# Fitting a minibinder to the strands of a plant histone deacetylase

How does a small protein grip a surface where aromatic rings lie among polar side chains and exposed backbone? It has to cover the rings without crowding them, and offer hydrogen bonds to the polar groups it takes away from water. Here that surface belongs to a histone deacetylase from Pentapetalae, possibly a single domain of it, and the binder has 86 residues.

Target sequence: MEFWGVEVKSGQPLKVNLGEGKVLHLSQACLGEIKNTKSSDSVCLYVNVDGKKLVLGTLNSEKLPQQLFDLVFDKDFQISHNWKNGSVFFYGYKADQPIDGPSYPSRI

Starting binder: GDLNITIDKDGNIHVYRIEDGKRVDLPADNLKSKEFAKYRSIYIVVTPEMIKQQKKANKLVKKLPRLYPNTPVYLEFPGGAVVRLN

Every structure and binding effect described here is computed, not measured.

At the start, binder residues V46, I51, L75 and F77 cover a patch formed around the target's F3, F89 and Y91. Binder Q54 and N58 hydrogen-bond to the target backbone at G5 and F3, respectively. Each step makes one or more swaps in the parent sequence, meaning the best design so far, and is judged against it.

## Step 1: V83I

Binder V83, in strand 6, rests against target M1 and Y93. What happens when it becomes isoleucine?

Result: Predicted affinity is about the same, and the swap is not kept. I83 meets the same residues, so its extra carbon seems to fit without adding anything useful.

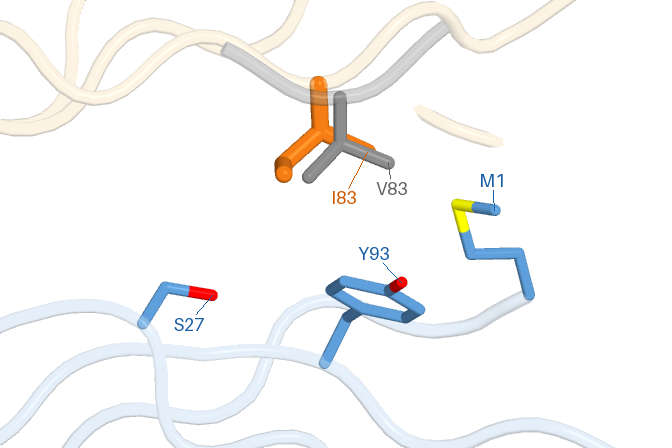
V83I, with the old side chain in gray, the new one in orange, and target M1, S27 and Y93 in blue. Each close-up shows one of several predicted models, with close polar atoms joined by dashes; a bond that most other predictions lack is treated as absent in the text.

## Step 2: K62L and A81S

Binder K62, in helix 3, grazes target M1, while A81, in strand 6, brushes target S27, Q28 and L68. How do leucine and serine compare?

Result: The pair scores below the parent sequence and is dropped. L62 still only grazes M1, and S81 settles against L68. These contacts do not explain the decline, and this step alone cannot assign it to either swap.

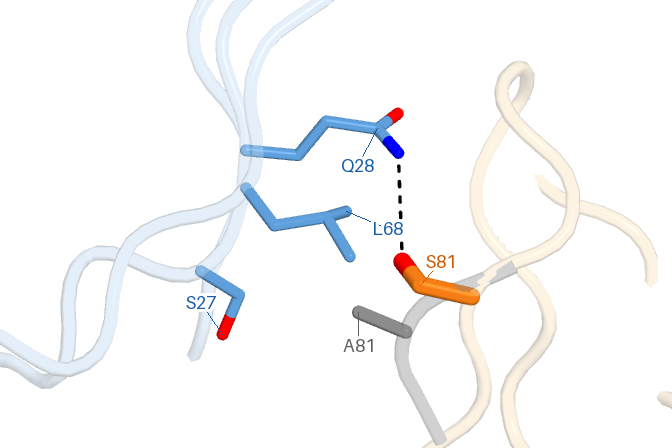
A81S beside target S27, Q28 and L68.

## Step 3: I51F and F77Q

Binder I51, in helix 2, lies against target G5, V6, F89 and Y91. Binder F77, in strand 5, covers target F3, S27, Y91 and G92. What if they become phenylalanine and glutamine?

Result: Predicted affinity falls sharply, and neither swap is kept. The binder can no longer be placed reliably. A ring at 51 may crowd the patch, and glutamine at 77 may leave it poorly covered, but the effects cannot be separated.

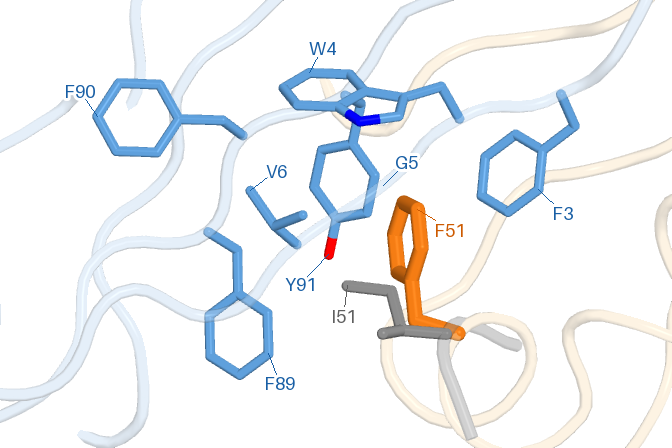
I51F, laid onto the earlier design's pose, among target residues including G5, V6, F89 and Y91.

## Step 4: I51L and V83I

What comes of leucine at binder I51, over target G5, V6, F89 and Y91, together with isoleucine at V83, beside target M1 and Y93?

Result: The variant scores about level with the parent sequence, which stays. L51 keeps the old contacts and also reaches target F3, while I83 keeps the same neighbors. Position 51 appears to tolerate a differently branched aliphatic side chain of equal size.

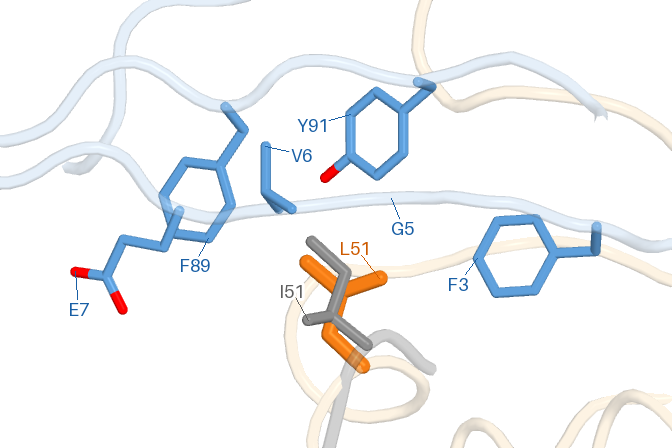
I51L with target F3, G5, V6, E7, F89 and Y91.

## Step 5: V46F

From a loop, binder V46 presses against target F3 and Y91. How does phenylalanine fare between these rings?

Result: The swap is predicted to weaken binding greatly, so valine stays. No dependable bound arrangement emerges. Aromatic rings often pair well, but this space is probably too small for another one.

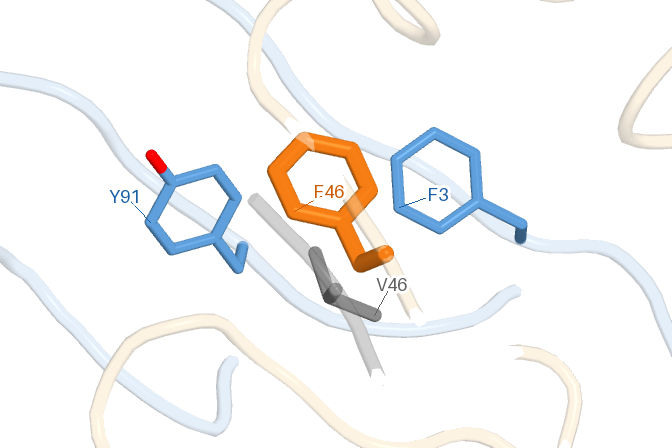
V46F next to target F3 and Y91.

## Step 6: T47E

Binder T47, in the same loop, only skims target Y91. What does glutamate do here?

Result: Predicted affinity falls, and threonine is retained. E47 has no lasting contact with the target, although binder Q54 gains one with target W4. Threonine just ahead of a helix can cap its first turn, so the cost may lie in the shape of the binder's helix 2.

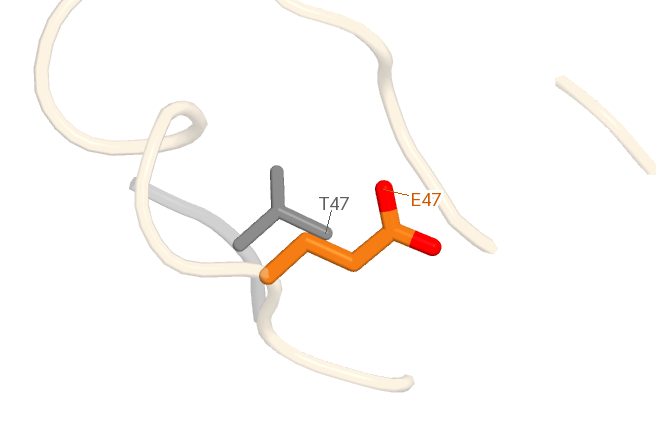
T47E, with no target residue close enough to draw.

## Step 7: F77Y

Binder F77 sits against target F3, S27, Y91 and G92. What follows when tyrosine adds a hydroxyl to its ring?

Result: The variant scores below the parent sequence and is set aside. Y77 keeps those contacts and adds a hydrogen bond to the backbone of G92. That bond may not repay the cost of stripping water from the hydroxyl.

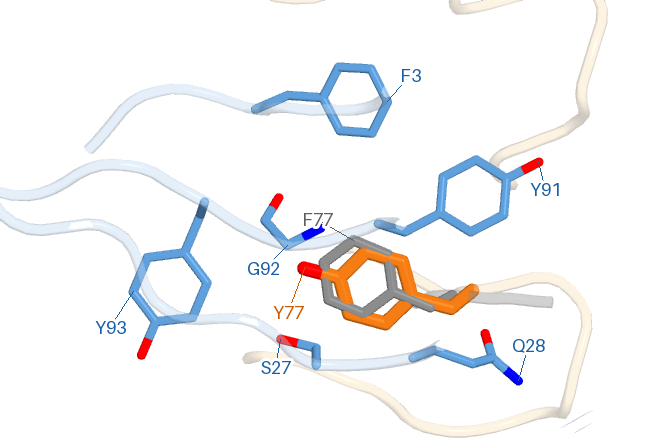
F77Y among target F3, S27, Q28, Y91, G92 and Y93.

## Step 8: T71K and R84P

Binder T71, in a loop, makes no regular contact with the target, and R84, in strand 6, grazes target M1. What do lysine and proline bring?

Result: Predicted binding hardly changes, and the parent sequence stands. K71 stays off the target, and P84 grazes M1 as before. Proline often disrupts strands, but this position seems to accommodate it.

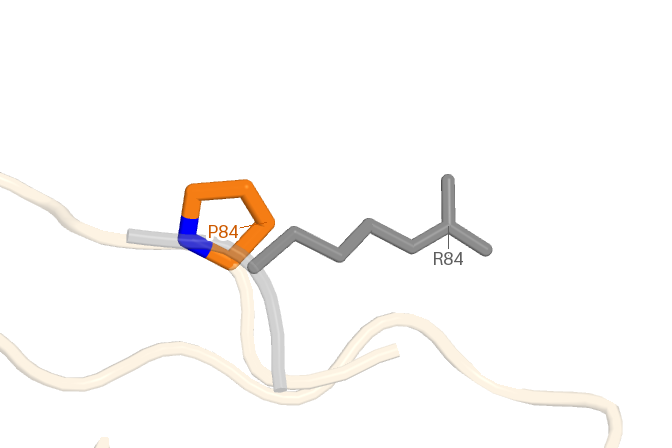
R84P, with no target residue within drawing range.

## Step 9: T47V

Binder T47 lightly touches target Y91. What if valine replaces its hydroxyl with a methyl group?

Result: The swap is predicted to weaken binding and is discarded. V47 touches Y91 just as lightly, so the contacts offer no explanation. Since glutamate also falls short, threonine's hydroxyl may help organize the binder's own backbone.

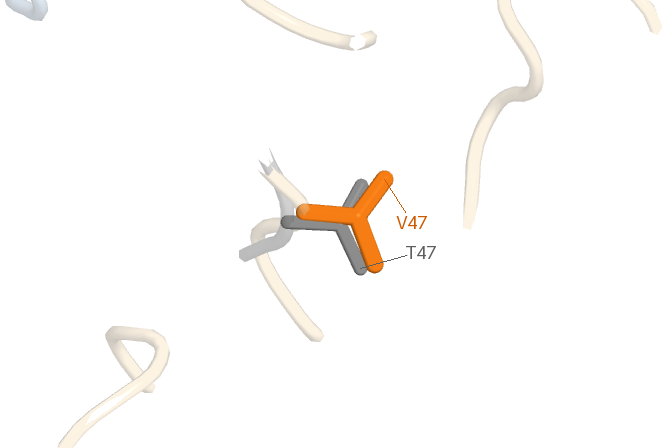
T47V, with no target residue near enough to show.

## Step 10: N58F and A81T

Binder N58, in helix 3, contacts target E2 and F3 and hydrogen-bonds to the F3 backbone. Binder A81 brushes target S27, Q28 and L68. How do phenylalanine at 58 and threonine at 81 fare?

Result: The pair scores far below the parent sequence and is dropped. Its placement on the target is uncertain. Phenylalanine is bulky and cannot make asparagine's side-chain hydrogen bond, a plausible cause, though A81T may contribute.

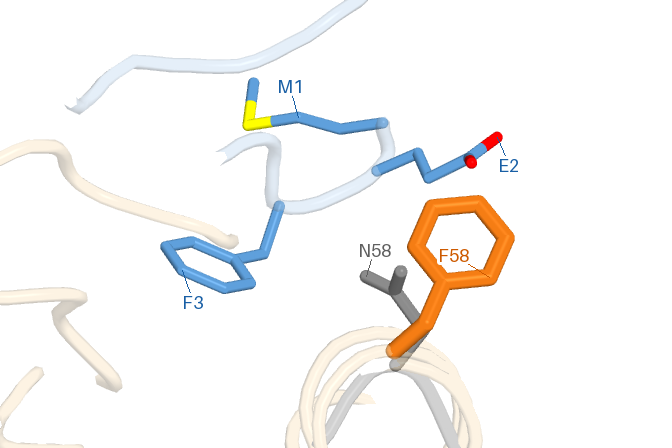
N58F, laid onto the earlier design's pose, with target M1, E2 and F3.

## Step 11: A81S

What does serine alone do at binder A81, on the fringe of target S27, Q28 and L68?

Result: Predicted affinity holds roughly steady, and the swap is not adopted. S81 leans on L68, while binder L85 loses contact with target M1. This suggests that the decline in step 2 comes from K62L, alone or in combination.

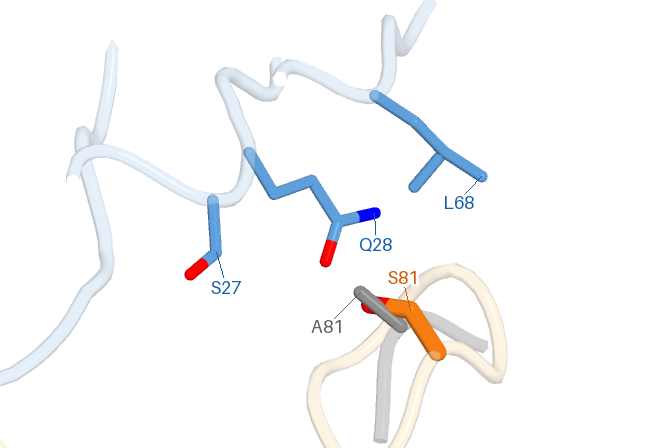
A81S near target S27, Q28 and L68.

## Step 12: A81R

The methyl group of binder A81 only just reaches target S27, Q28 and L68. What happens with a long, positively charged arginine?

Result: Predicted affinity rises, and A81R enters the parent sequence. R81 forms a salt bridge with target D70, hydrogen-bonds to the target backbone at S27 and F69, and lies along target L68 and Y104. Its length probably lets it deliver charge and hydrogen-bond donors to groups beyond the reach of alanine or serine.

Elsewhere, binder M50 gains contact with target F3, and binder Q54 with target W4. The hydrogen bond to target Q28 passes from the backbone of binder G79 to that of P78.

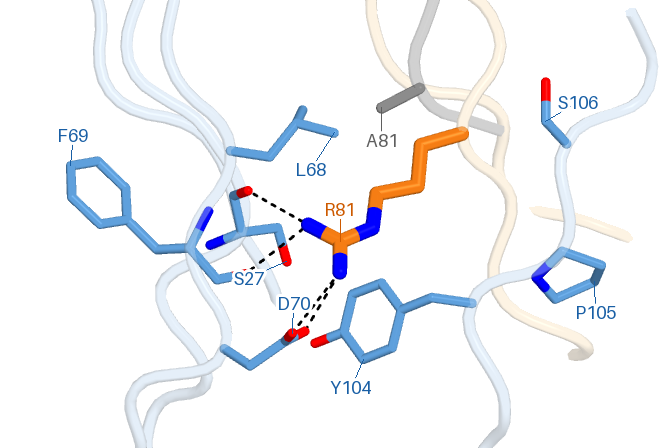
A81R with target residues including S27, L68, F69, D70 and Y104.

## Step 13: D29K and L60I

Neither binder D29, in helix 1, nor L60, in helix 3, touches the target consistently. What is the effect of lysine and isoleucine there?

Result: The pair is predicted to strengthen binding, and both swaps join A81R in the parent sequence. Neither new residue engages the target, but binder K62 gains a salt bridge with target E2. I60 might adjust helix 3, or K29 might improve the overall charge balance. Neither can be credited alone.

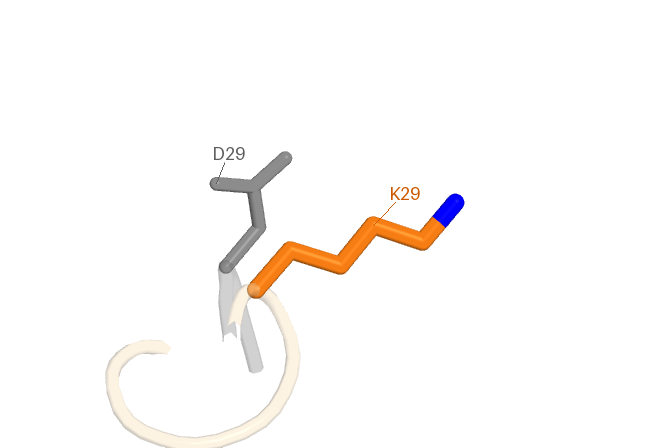
D29K, with no target residue close enough to appear.

## Step 14: N30D and K34E

Binder N30, in helix 1, and K34, in a loop, have no stable target partners. What if both become acidic?

Result: The variant scores about even with the parent sequence and is not kept. D30 and E34 also lack partners. Making this region more negative costs little, which argues against net charge alone explaining step 13.

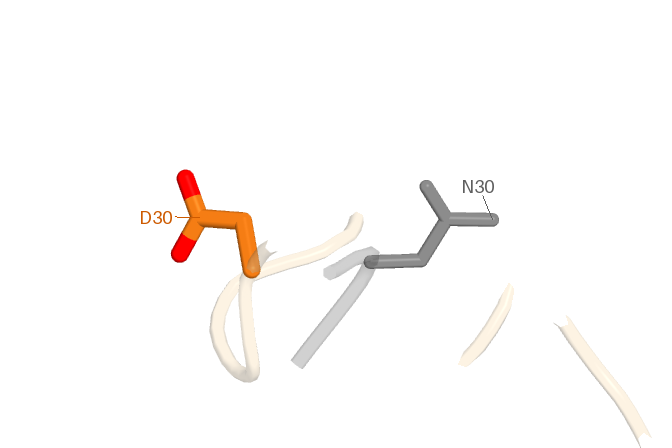
N30D, with the old binder laid onto the new pose and no target residue in range.

## Step 15: I7V

Binder I7, in strand 1, lies outside the interface. What does shortening it to valine do?

Result: Predicted binding is essentially unchanged, and isoleucine stays. V7 also remains off the target, and the binder's fold seems to tolerate the missing carbon.

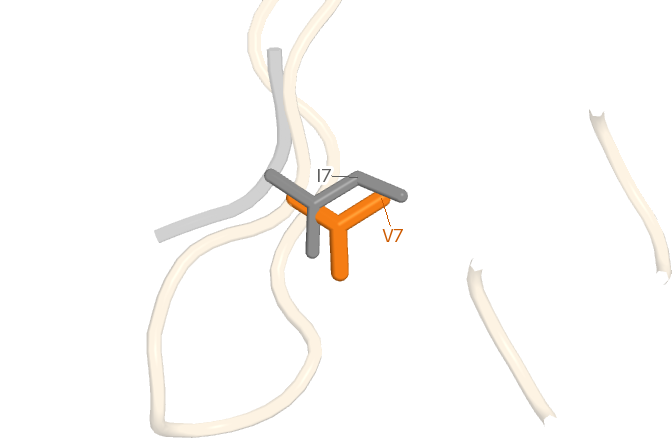
I7V, with no target residue near enough to draw.

## Step 16: R84P

Binder R84 makes only glancing contact with target M1. How does proline fare on its own, with R81 now in the same strand?

Result: Predicted affinity stays about level, and the parent sequence is retained. P84 still skims M1. The salt bridge between binder K62 and target E2 disappears, which suggests that it contributes little and may not explain step 13 either.

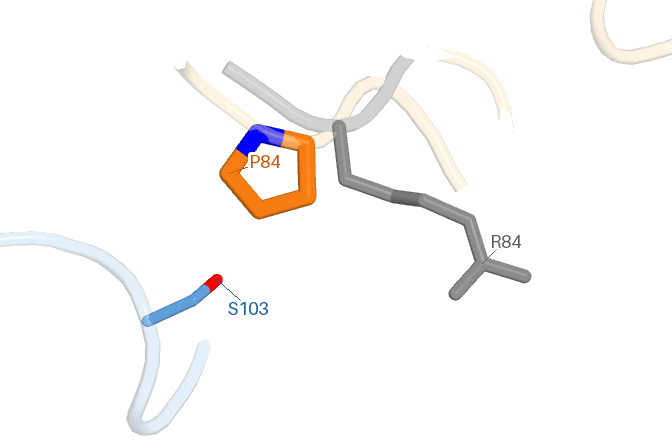
R84P beside target S103.

## Step 17: K34E

Binder K34 has no persistent contact with the target. What comes of reversing its charge alone?

Result: The swap makes little predicted difference and is left out. E34 finds no target partner, consistent with step 14 and with a loop position where charge matters little.

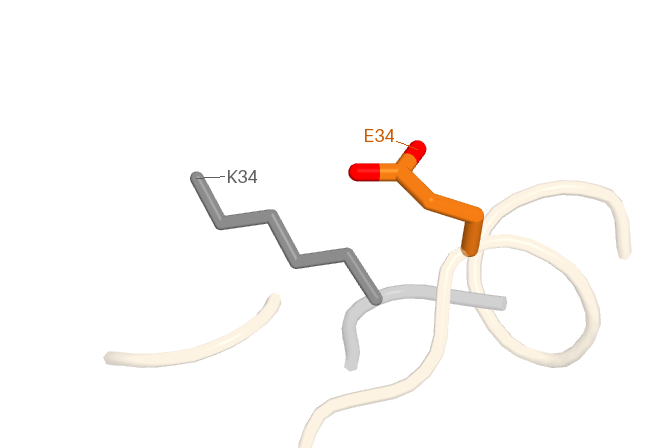
K34E, with the old binder laid onto the new pose and no target residue close enough to show.

## Step 18: T47V and R81A

Binder T47 skims target Y91, while binder R81 engages target S27, L68, F69, D70 and Y104. What happens with valine at 47 and alanine at 81?

Result: Predicted affinity falls, and both swaps are rejected. V47 has no lasting target contact, and A81 merely brushes S27, Q28 and L68. Binder M50 and V83 lose target F3 and M1, respectively, and the hydrogen bond to Q28 returns from binder P78 to G79. Steps 9 and 12 suggest that both swaps contribute.

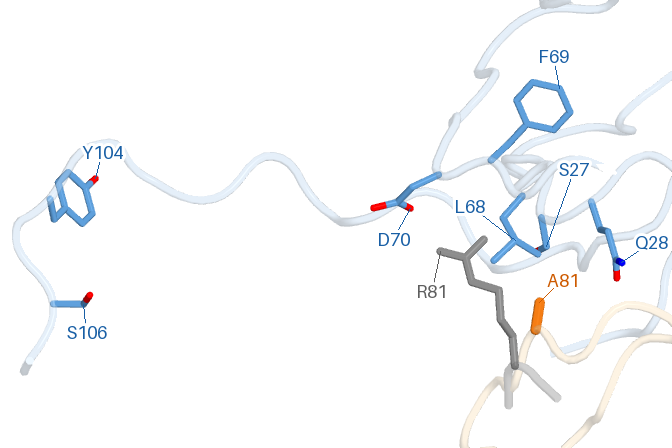
R81A with target residues including S27, Q28, L68, F69, D70 and Y104.

## The design with D29K, L60I and A81R

The best design overall comes from step 13. It scores above the starting binder, and its interface is predicted with moderate confidence.

Final binder: GDLNITIDKDGNIHVYRIEDGKRVDLPAKNLKSKEFAKYRSIYIVVTPEMIKQQKKANKIVKKLPRLYPNTPVYLEFPGGRVVRLN

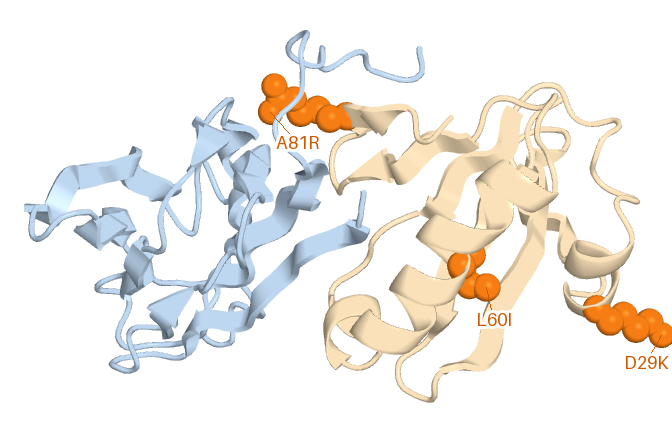
The whole final complex, with the target in pale blue, the binder in pale orange, and the side chains changed by D29K, L60I and A81R as orange spheres.

## What does this target want from a binder?

The predictions favor closely fitted nonpolar side chains over target F3, F89 and Y91: a small valine at binder position 46, isoleucine or leucine at 51, and phenylalanine at 77. Alongside them, the amides of binder Q54 and N58 hydrogen-bond to the target backbone.

At binder position 81 they favor arginine, which reaches target D70 and nearby backbone and is the only swap to raise predicted affinity on its own. Threonine is preferred at 47, and K29 with I60 helps as a pair, both for reasons the contacts leave open. In the final model, binder N4, Y43 and E76 also meet target R107, though no swap tests those positions.

The predictions argue against a bulky ring at binder position 46, a hydroxyl on the ring at 77, glutamate or valine at 47, and probably leucine at 62. They also strongly disfavor I51F with F77Q and N58F with A81T, pairs that each put a new ring where a smaller side chain already fits the target.